User: The target is the antitoxin VapB from Brevundimonas: MALNIKNPDVDRLARRAAELRETGVTEAVRAALERDVSELEKAREAREAELRSEVARIQQRFAALPMKDTRSTKEIRDALWHDVLDSH

The starting minibinder is: MSELQREYMELDREHEALLEKIEREAEEEGIPVSEAQIERLVSLLRRMISIVERMPEEDAYPFRQMLIESAEETKKVISSN

The two are predicted to dock like this:
């Protein structure tokens, strides 16, 4: 299925890109979009790696502290949520 | 329960609900976690950390344990992407 875009700004930019790249309009658009998609995907991957590293540092920081509660995390969460409901 | 503890539990509920939604969407609908959902999970963790750091030491232990687990689950979600 072919893409159909009726937008004068898109048309102008596509023709200008083709002129500057010395290619046909279709190839200029393809190349520009391929680069833009590649850059967007790379930026997303870098952001996710950054977030993953941040979360790992958080976990390591608190794991180094003494753990004095012997209950499972689920037991703790259930008990504390019960306390929230009762404190109202 | 103190105001800090109540604030933590509100954020914990939101974080758990988002994790459940992400897991359900992936398993039942084949929908991958979005960048916005990842950002939201980490944003909630940051707020929970801020609260735990403001707690008296004697109150903080169970919240630290929950926070470590919440961080582990978030890390798994990011890594599965």

How does it sit?

Model: Its second and third helices lie along the target's helix from Glu48 to Phe62, while its first and third meet the target's Ile76, Arg77, Leu80 and Trp81. All structures and binding effects here are computed, not measured. Each mutant edits the parent sequence, the best binder so far.

User: What happens with glutamate 53 to proline, arginine 64 to asparagine and leucine 67 to arginine?

Model: Predicted affinity is about unchanged, so the parent stays. Pro53 gives up a salt bridge to target Arg61, and Asn64 leaves target Phe62 and Leu65. Arg67 still lies against Phe62, and new contacts from the second helix may compensate.

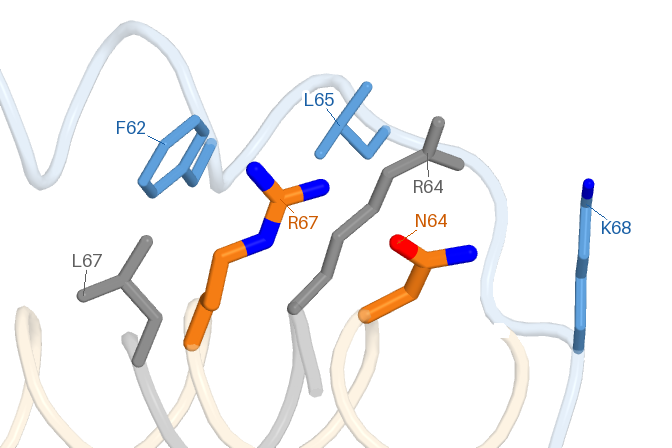
Arg64 to Asn and Leu67 to Arg near target Phe62, Leu65 and Lys68, with old side chains gray, new ones orange and target residues blue. Dashes in these pictures mark polar contacts in a single prediction; some don't hold up in repeat predictions, and the text doesn't count them.

User: Glutamate 35 to aspartate, isoleucine 78 to aspartate and asparagine 81 to glycine?

Model: The calculation disfavors this mutant and cannot place it reliably. Ile78 normally rests on target Glu48, Leu51 and Arg52, where a buried carboxylate would probably be costly. Glycine also lacks the side chain Asn81 uses to hydrogen-bond with Glu48.

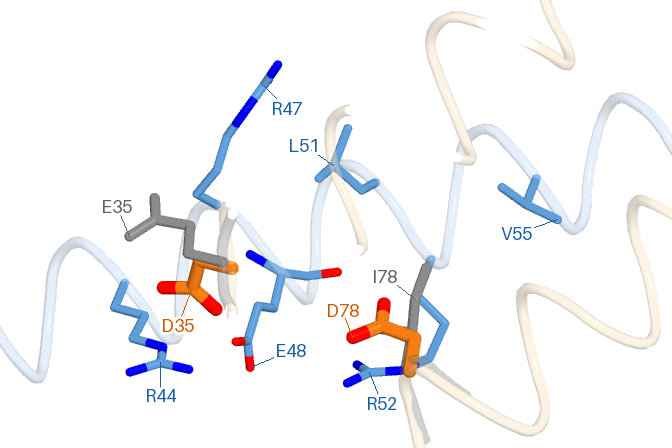
Ile78 to Asp and Glu35 to Asp, overlaid on the parent's pose, near target Arg47, Glu48 and Leu51.

User: Phenylalanine 63 to methionine, glutamine 65 to histidine and glutamate 72 to proline?

Model: Predicted binding holds roughly level, and the parent remains. Met63 still covers target Leu80, and His65 moves a backbone hydrogen bond from target Arg71 to Asp69. Pro72 loses the bond to target Gln59, which appears dispensable here.

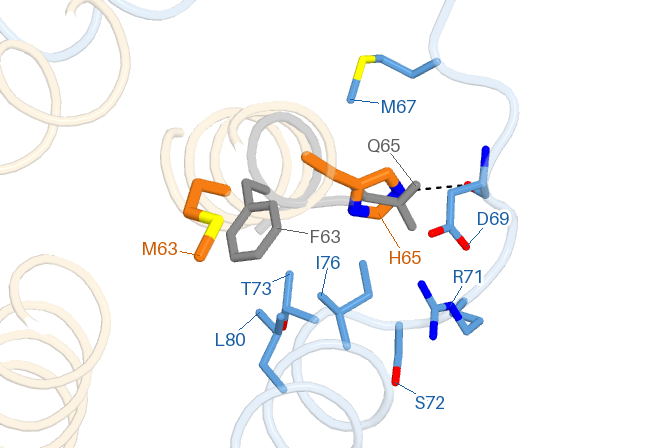
Gln65 to His and Phe63 to Met near target Asp69, Ile76 and Leu80.

User: Arginine 13 to valine with glutamate 53 to methionine?

Model: The calculation has no real preference, so neither is kept. Val13 still touches target Trp81. Met53 trades the salt bridge for packing on target Arg61 and Phe62, apparently an even exchange.

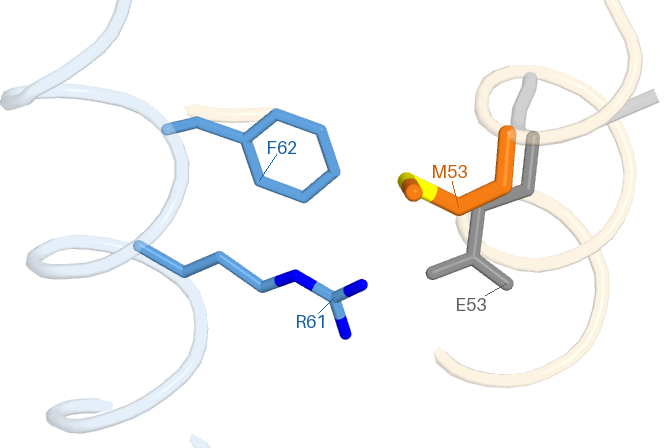
Glu53 to Met beside target Arg61 and Phe62.

User: Aspartate 12 to glutamine, arginine 13 to leucine and glutamate 53 to tyrosine?

Model: These are predicted to weaken binding, leaving no dependable pose. The edits remove the charges behind salt bridges to target Arg77 and Arg61, though tyrosine's bulk could also matter.

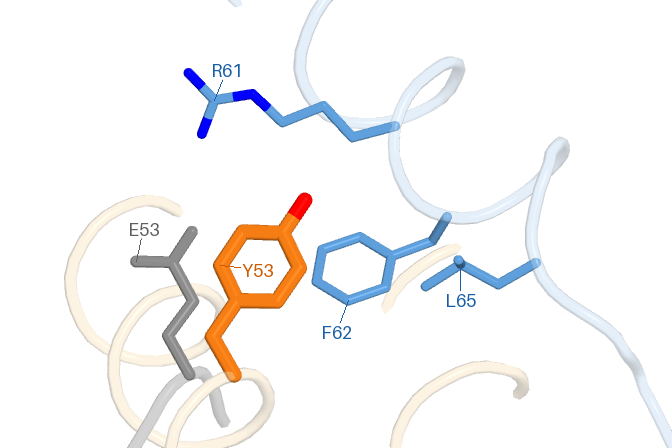
Glu53 to Tyr near target Arg61, Phe62 and Leu65.

User: Glutamate 39 to glutamine, glutamine 65 to phenylalanine and serine 79 to valine?

Model: Predicted affinity falls, and the placement is uncertain. The original side chains form a salt bridge with target Arg47 and hydrogen bonds with Arg71's backbone and Arg52. Forfeiting all three may be too much.

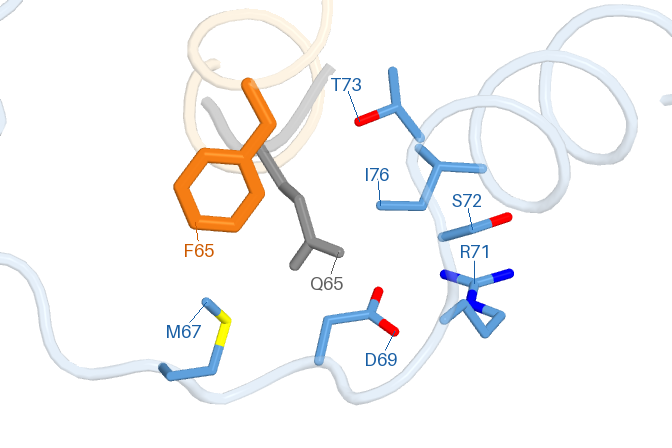
Gln65 to Phe near target Met67, Arg71 and Ile76.

User: Glutamate 69 and serine 70, both to tyrosine?

Model: The pair is disfavored by the calculation, with no trustworthy pose. In the parent, Glu69 rests on target Thr73 and Ser70 hydrogen-bonds to target Arg77. Two large rings may not fit there.

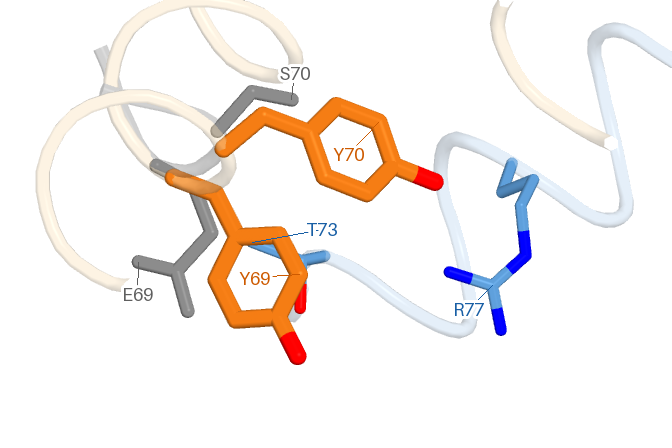
Glu69 and Ser70 to Tyr beside target Thr73 and Arg77.

User: Glutamate 35 to arginine with serine 70 to leucine?

Model: Binding is predicted to weaken, and no clear arrangement emerges. Glu35 only grazes target Arg44 and Arg47, which could repel an arginine. Leucine replaces serine's small hydroxyl group with nonpolar bulk beside target Arg77.

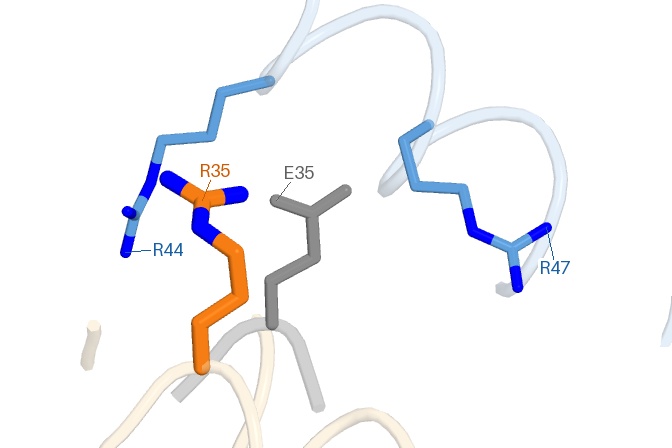
Glu35 to Arg near target Arg44 and Arg47.

User: Aspartate 12 to tyrosine and tyrosine 61 to aspartate?

Model: Predicted affinity hardly moves, so the parent stands. Tyr12 still lies on target Arg77, although the salt bridges from binder positions 12 and 16 disappear. Asp61 swaps packing on target Pro66 and Lys68 for a hydrogen bond to Lys68's backbone, perhaps offsetting that.

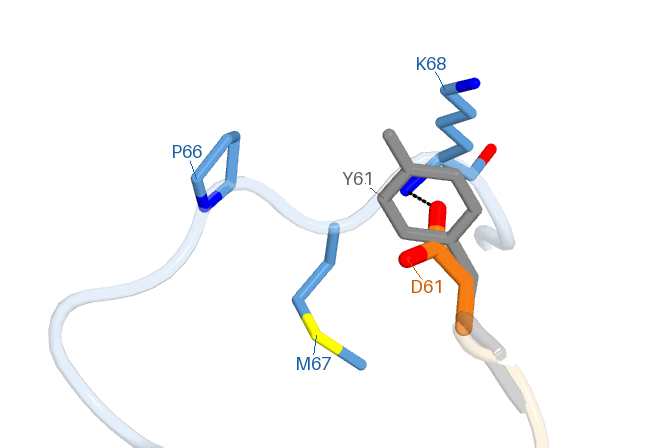
Tyr61 to Asp beside target Pro66, Met67 and Lys68.

User: Arginine 46 to methionine and serine 79 to glutamine?

Model: The calculation disfavors them and finds no convincing pose. Methionine would relieve repulsion from target Arg47 but sacrifice the salt bridge to target Glu54, which may matter more. Gln79 could also disturb serine's bond to target Arg52.

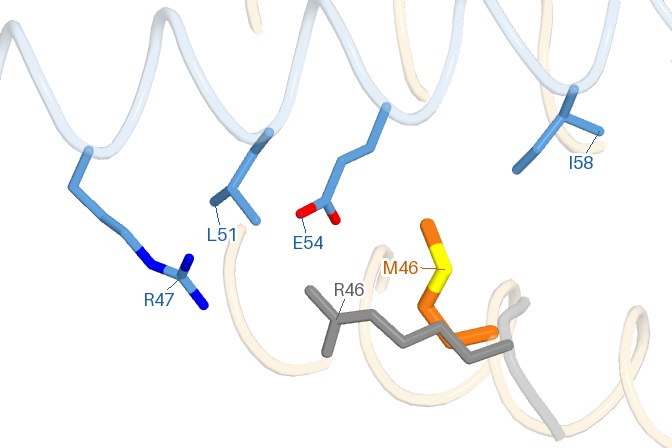
Arg46 to Met near target Arg47 and Glu54.

User: Glutamate 35 to leucine and leucine 67 to proline?

Model: This mutant is predicted to strengthen binding and becomes the parent sequence. Leu35 settles against target Arg47, which glutamate hardly reached, plausibly using arginine's hydrocarbon stem as a surface. Pro67 retains contact with target Phe62. Their contributions cannot be separated.

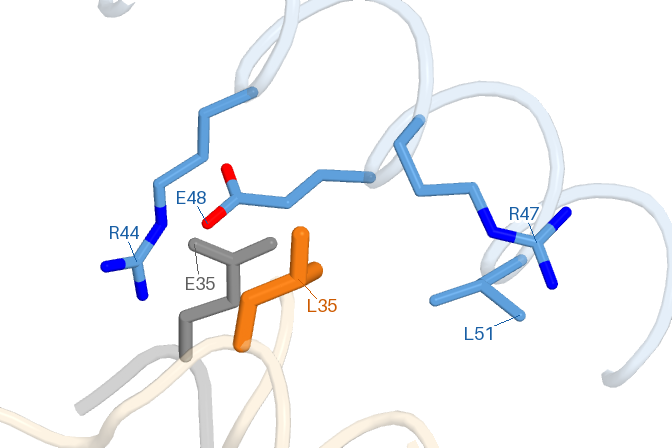
Glu35 to Leu near target Arg44 and Arg47.

User: Isoleucine 68 to valine and serine 79 to arginine?

Model: Predicted affinity rises, and both edits carry forward. Val68 keeps the backbone hydrogen bond to target Gln59 and packs against Phe62 and Ala63 rather than Gln59 and Phe62, suggesting a better fit. Arg79, like serine in the preceding parent, only brushes the target.

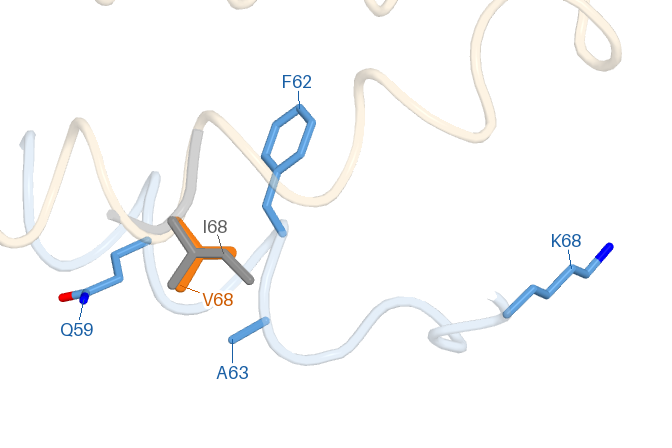
Ile68 to Val beside target Gln59, Phe62 and Ala63.

User: Methionine 1 to lysine, arginine 13 to tyrosine and leucine 35 to lysine?

Model: Predicted affinity falls sharply, and the binder shifts. Lys1 abandons target Leu80 and Val84, Lys35 leaves target Arg44 and Arg47, and Tyr13 stays on target Trp81. Putting charges in place of two nonpolar contacts is the likely cost.

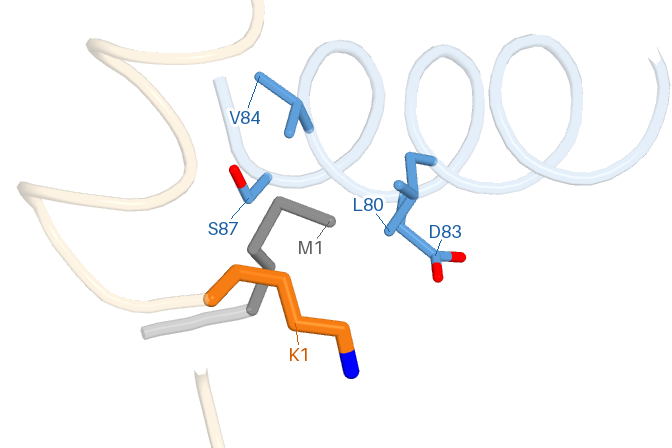
Met1 to Lys near target Leu80, Asp83 and Val84.

User: Arginine 46 to aspartate with proline 67 to valine?

Model: They are predicted to weaken binding. Val67 still meets target Phe62, but Asp46 turns the salt bridge with target Glu54 into a meeting of negative charges, the more plausible cause.

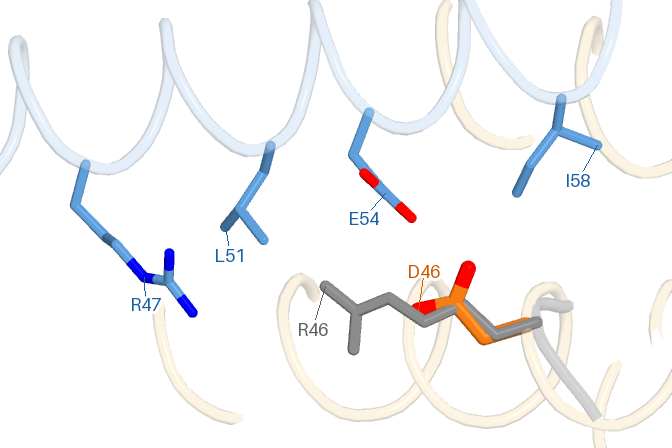
Arg46 to Asp near target Arg47 and Glu54.

User: Isoleucine 49 to valine, proline 67 to leucine and arginine 79 to serine?

Model: The calculation favors this mutant, making it the parent sequence. Val49 keeps isoleucine's contacts with target Ile58 and Phe62. The other edits restore starting residues: Leu67 stays on Phe62, possibly steadying its helix better than proline, and Ser79 regains a hydrogen bond to target Arg52. No edit can be credited alone.

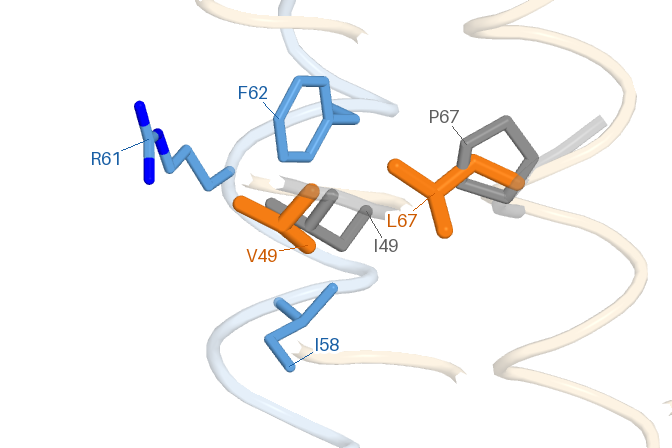
Ile49 to Val and Pro67 to Leu near target Ile58 and Phe62.

User: Methionine 9 to tryptophan, valine 68 to phenylalanine and asparagine 81 to tryptophan?

Model: The calculation strongly disfavors them. Trp9 keeps target Trp81 but loses Leu80 and Val84, while Phe68 moves off target Phe62 and Ala63 toward Gln59. Both rings may be too large, despite the binder's new Trp81 reaching target Arg44 and Arg47.

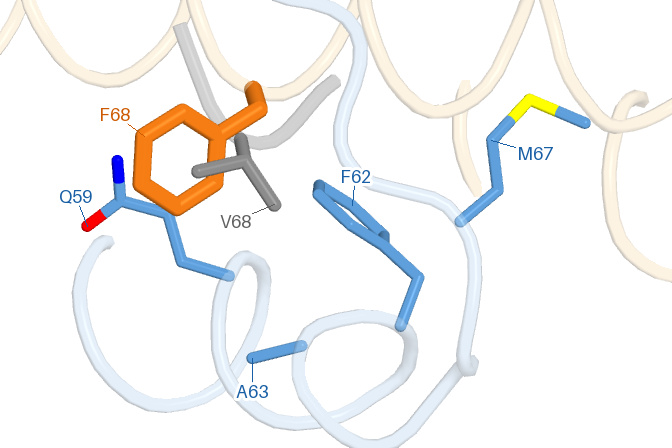
Val68 to Phe near target Gln59, Phe62 and Ala63.

User: Glutamate 69 to arginine and lysine 75 to glycine?

Model: Binding is predicted to weaken greatly. Arg69 leaves target Thr73 for Ile76 and the backbone of Asp69 and Arg71. Gly75 gives up lysine's packing on target Val55 and Ala56 and its hydrogen bond to Gln59, and may loosen the helix.

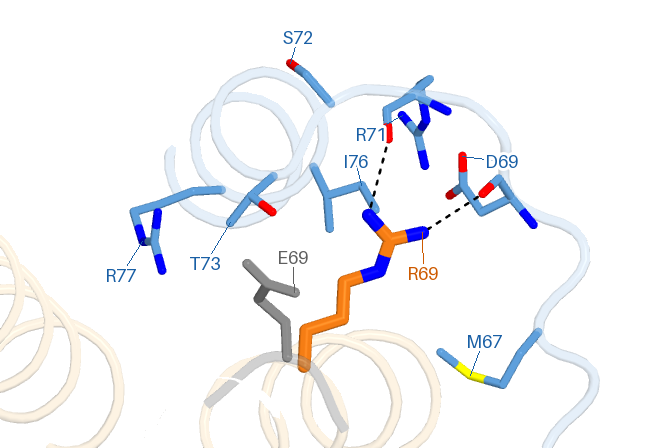
Glu69 to Arg near target Asp69, Arg71 and Thr73.

User: Glutamate 69 to arginine with serine 70 to proline?

Model: Predicted affinity drops steeply. Here Arg69 sits near the like-charged target Arg77, while Pro70 loses serine's hydrogen bond to that residue and may distort the helix.

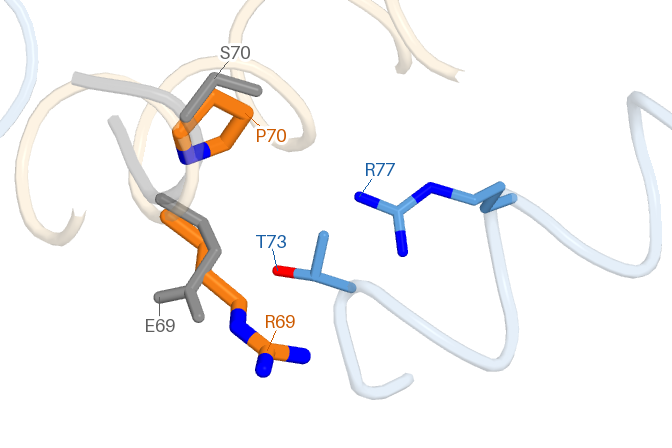
Glu69 to Arg and Ser70 to Pro beside target Thr73 and Arg77.

User: Which design is best overall?

Model: The current parent, predicted to bind far better than the start, with a confidently modelled interface. Its net edits are glutamate 35 to leucine, isoleucine 49 to valine and isoleucine 68 to valine.

Its sequence is: MSELQREYMELDREHEALLEKIEREAEEEGIPVSLAQIERLVSLLRRMVSIVERMPEEDAYPFRQMLVESAEETKKVISSN

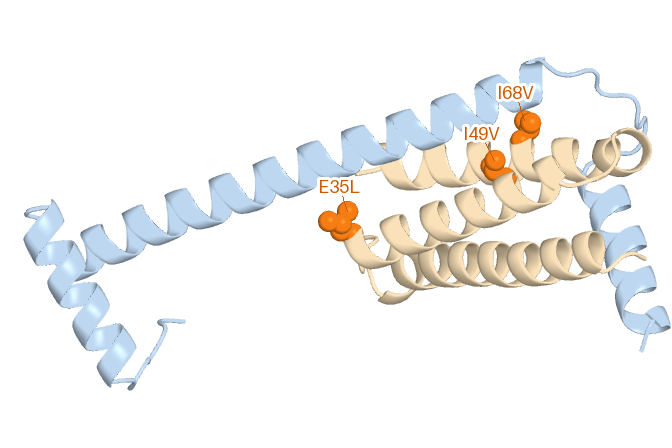
The final complex, with the target pale blue, the binder pale orange and side chains differing from the start as orange spheres.

User: What does this target want from a binder?

Model: The predictions favor modestly sized nonpolar side chains along its long helix: binder Leu35 against target Arg44 and Arg47, Ile78 against Leu51, and Val49 and Val68 around Phe62. Binder Met1 and Met9 cover target Leu80 and Val84.

Around these, they favor keeping polar partners: binder Glu39 for target Arg47, Arg46 for Glu54, Lys75 for Gln59, Ser79 for Arg52, and Glu69 and Ser70 beside Thr73 and Arg77. Binder positions 53, 61, 63 and 67 appear more tolerant.

Since edits always come in groups, individual blame is inferred. Still, the predictions argue against positive charge at binder positions 1, 35 and 69, negative charge at 46 and 78, large rings at 9, 68 and 70, proline at 70 and glycine at 75.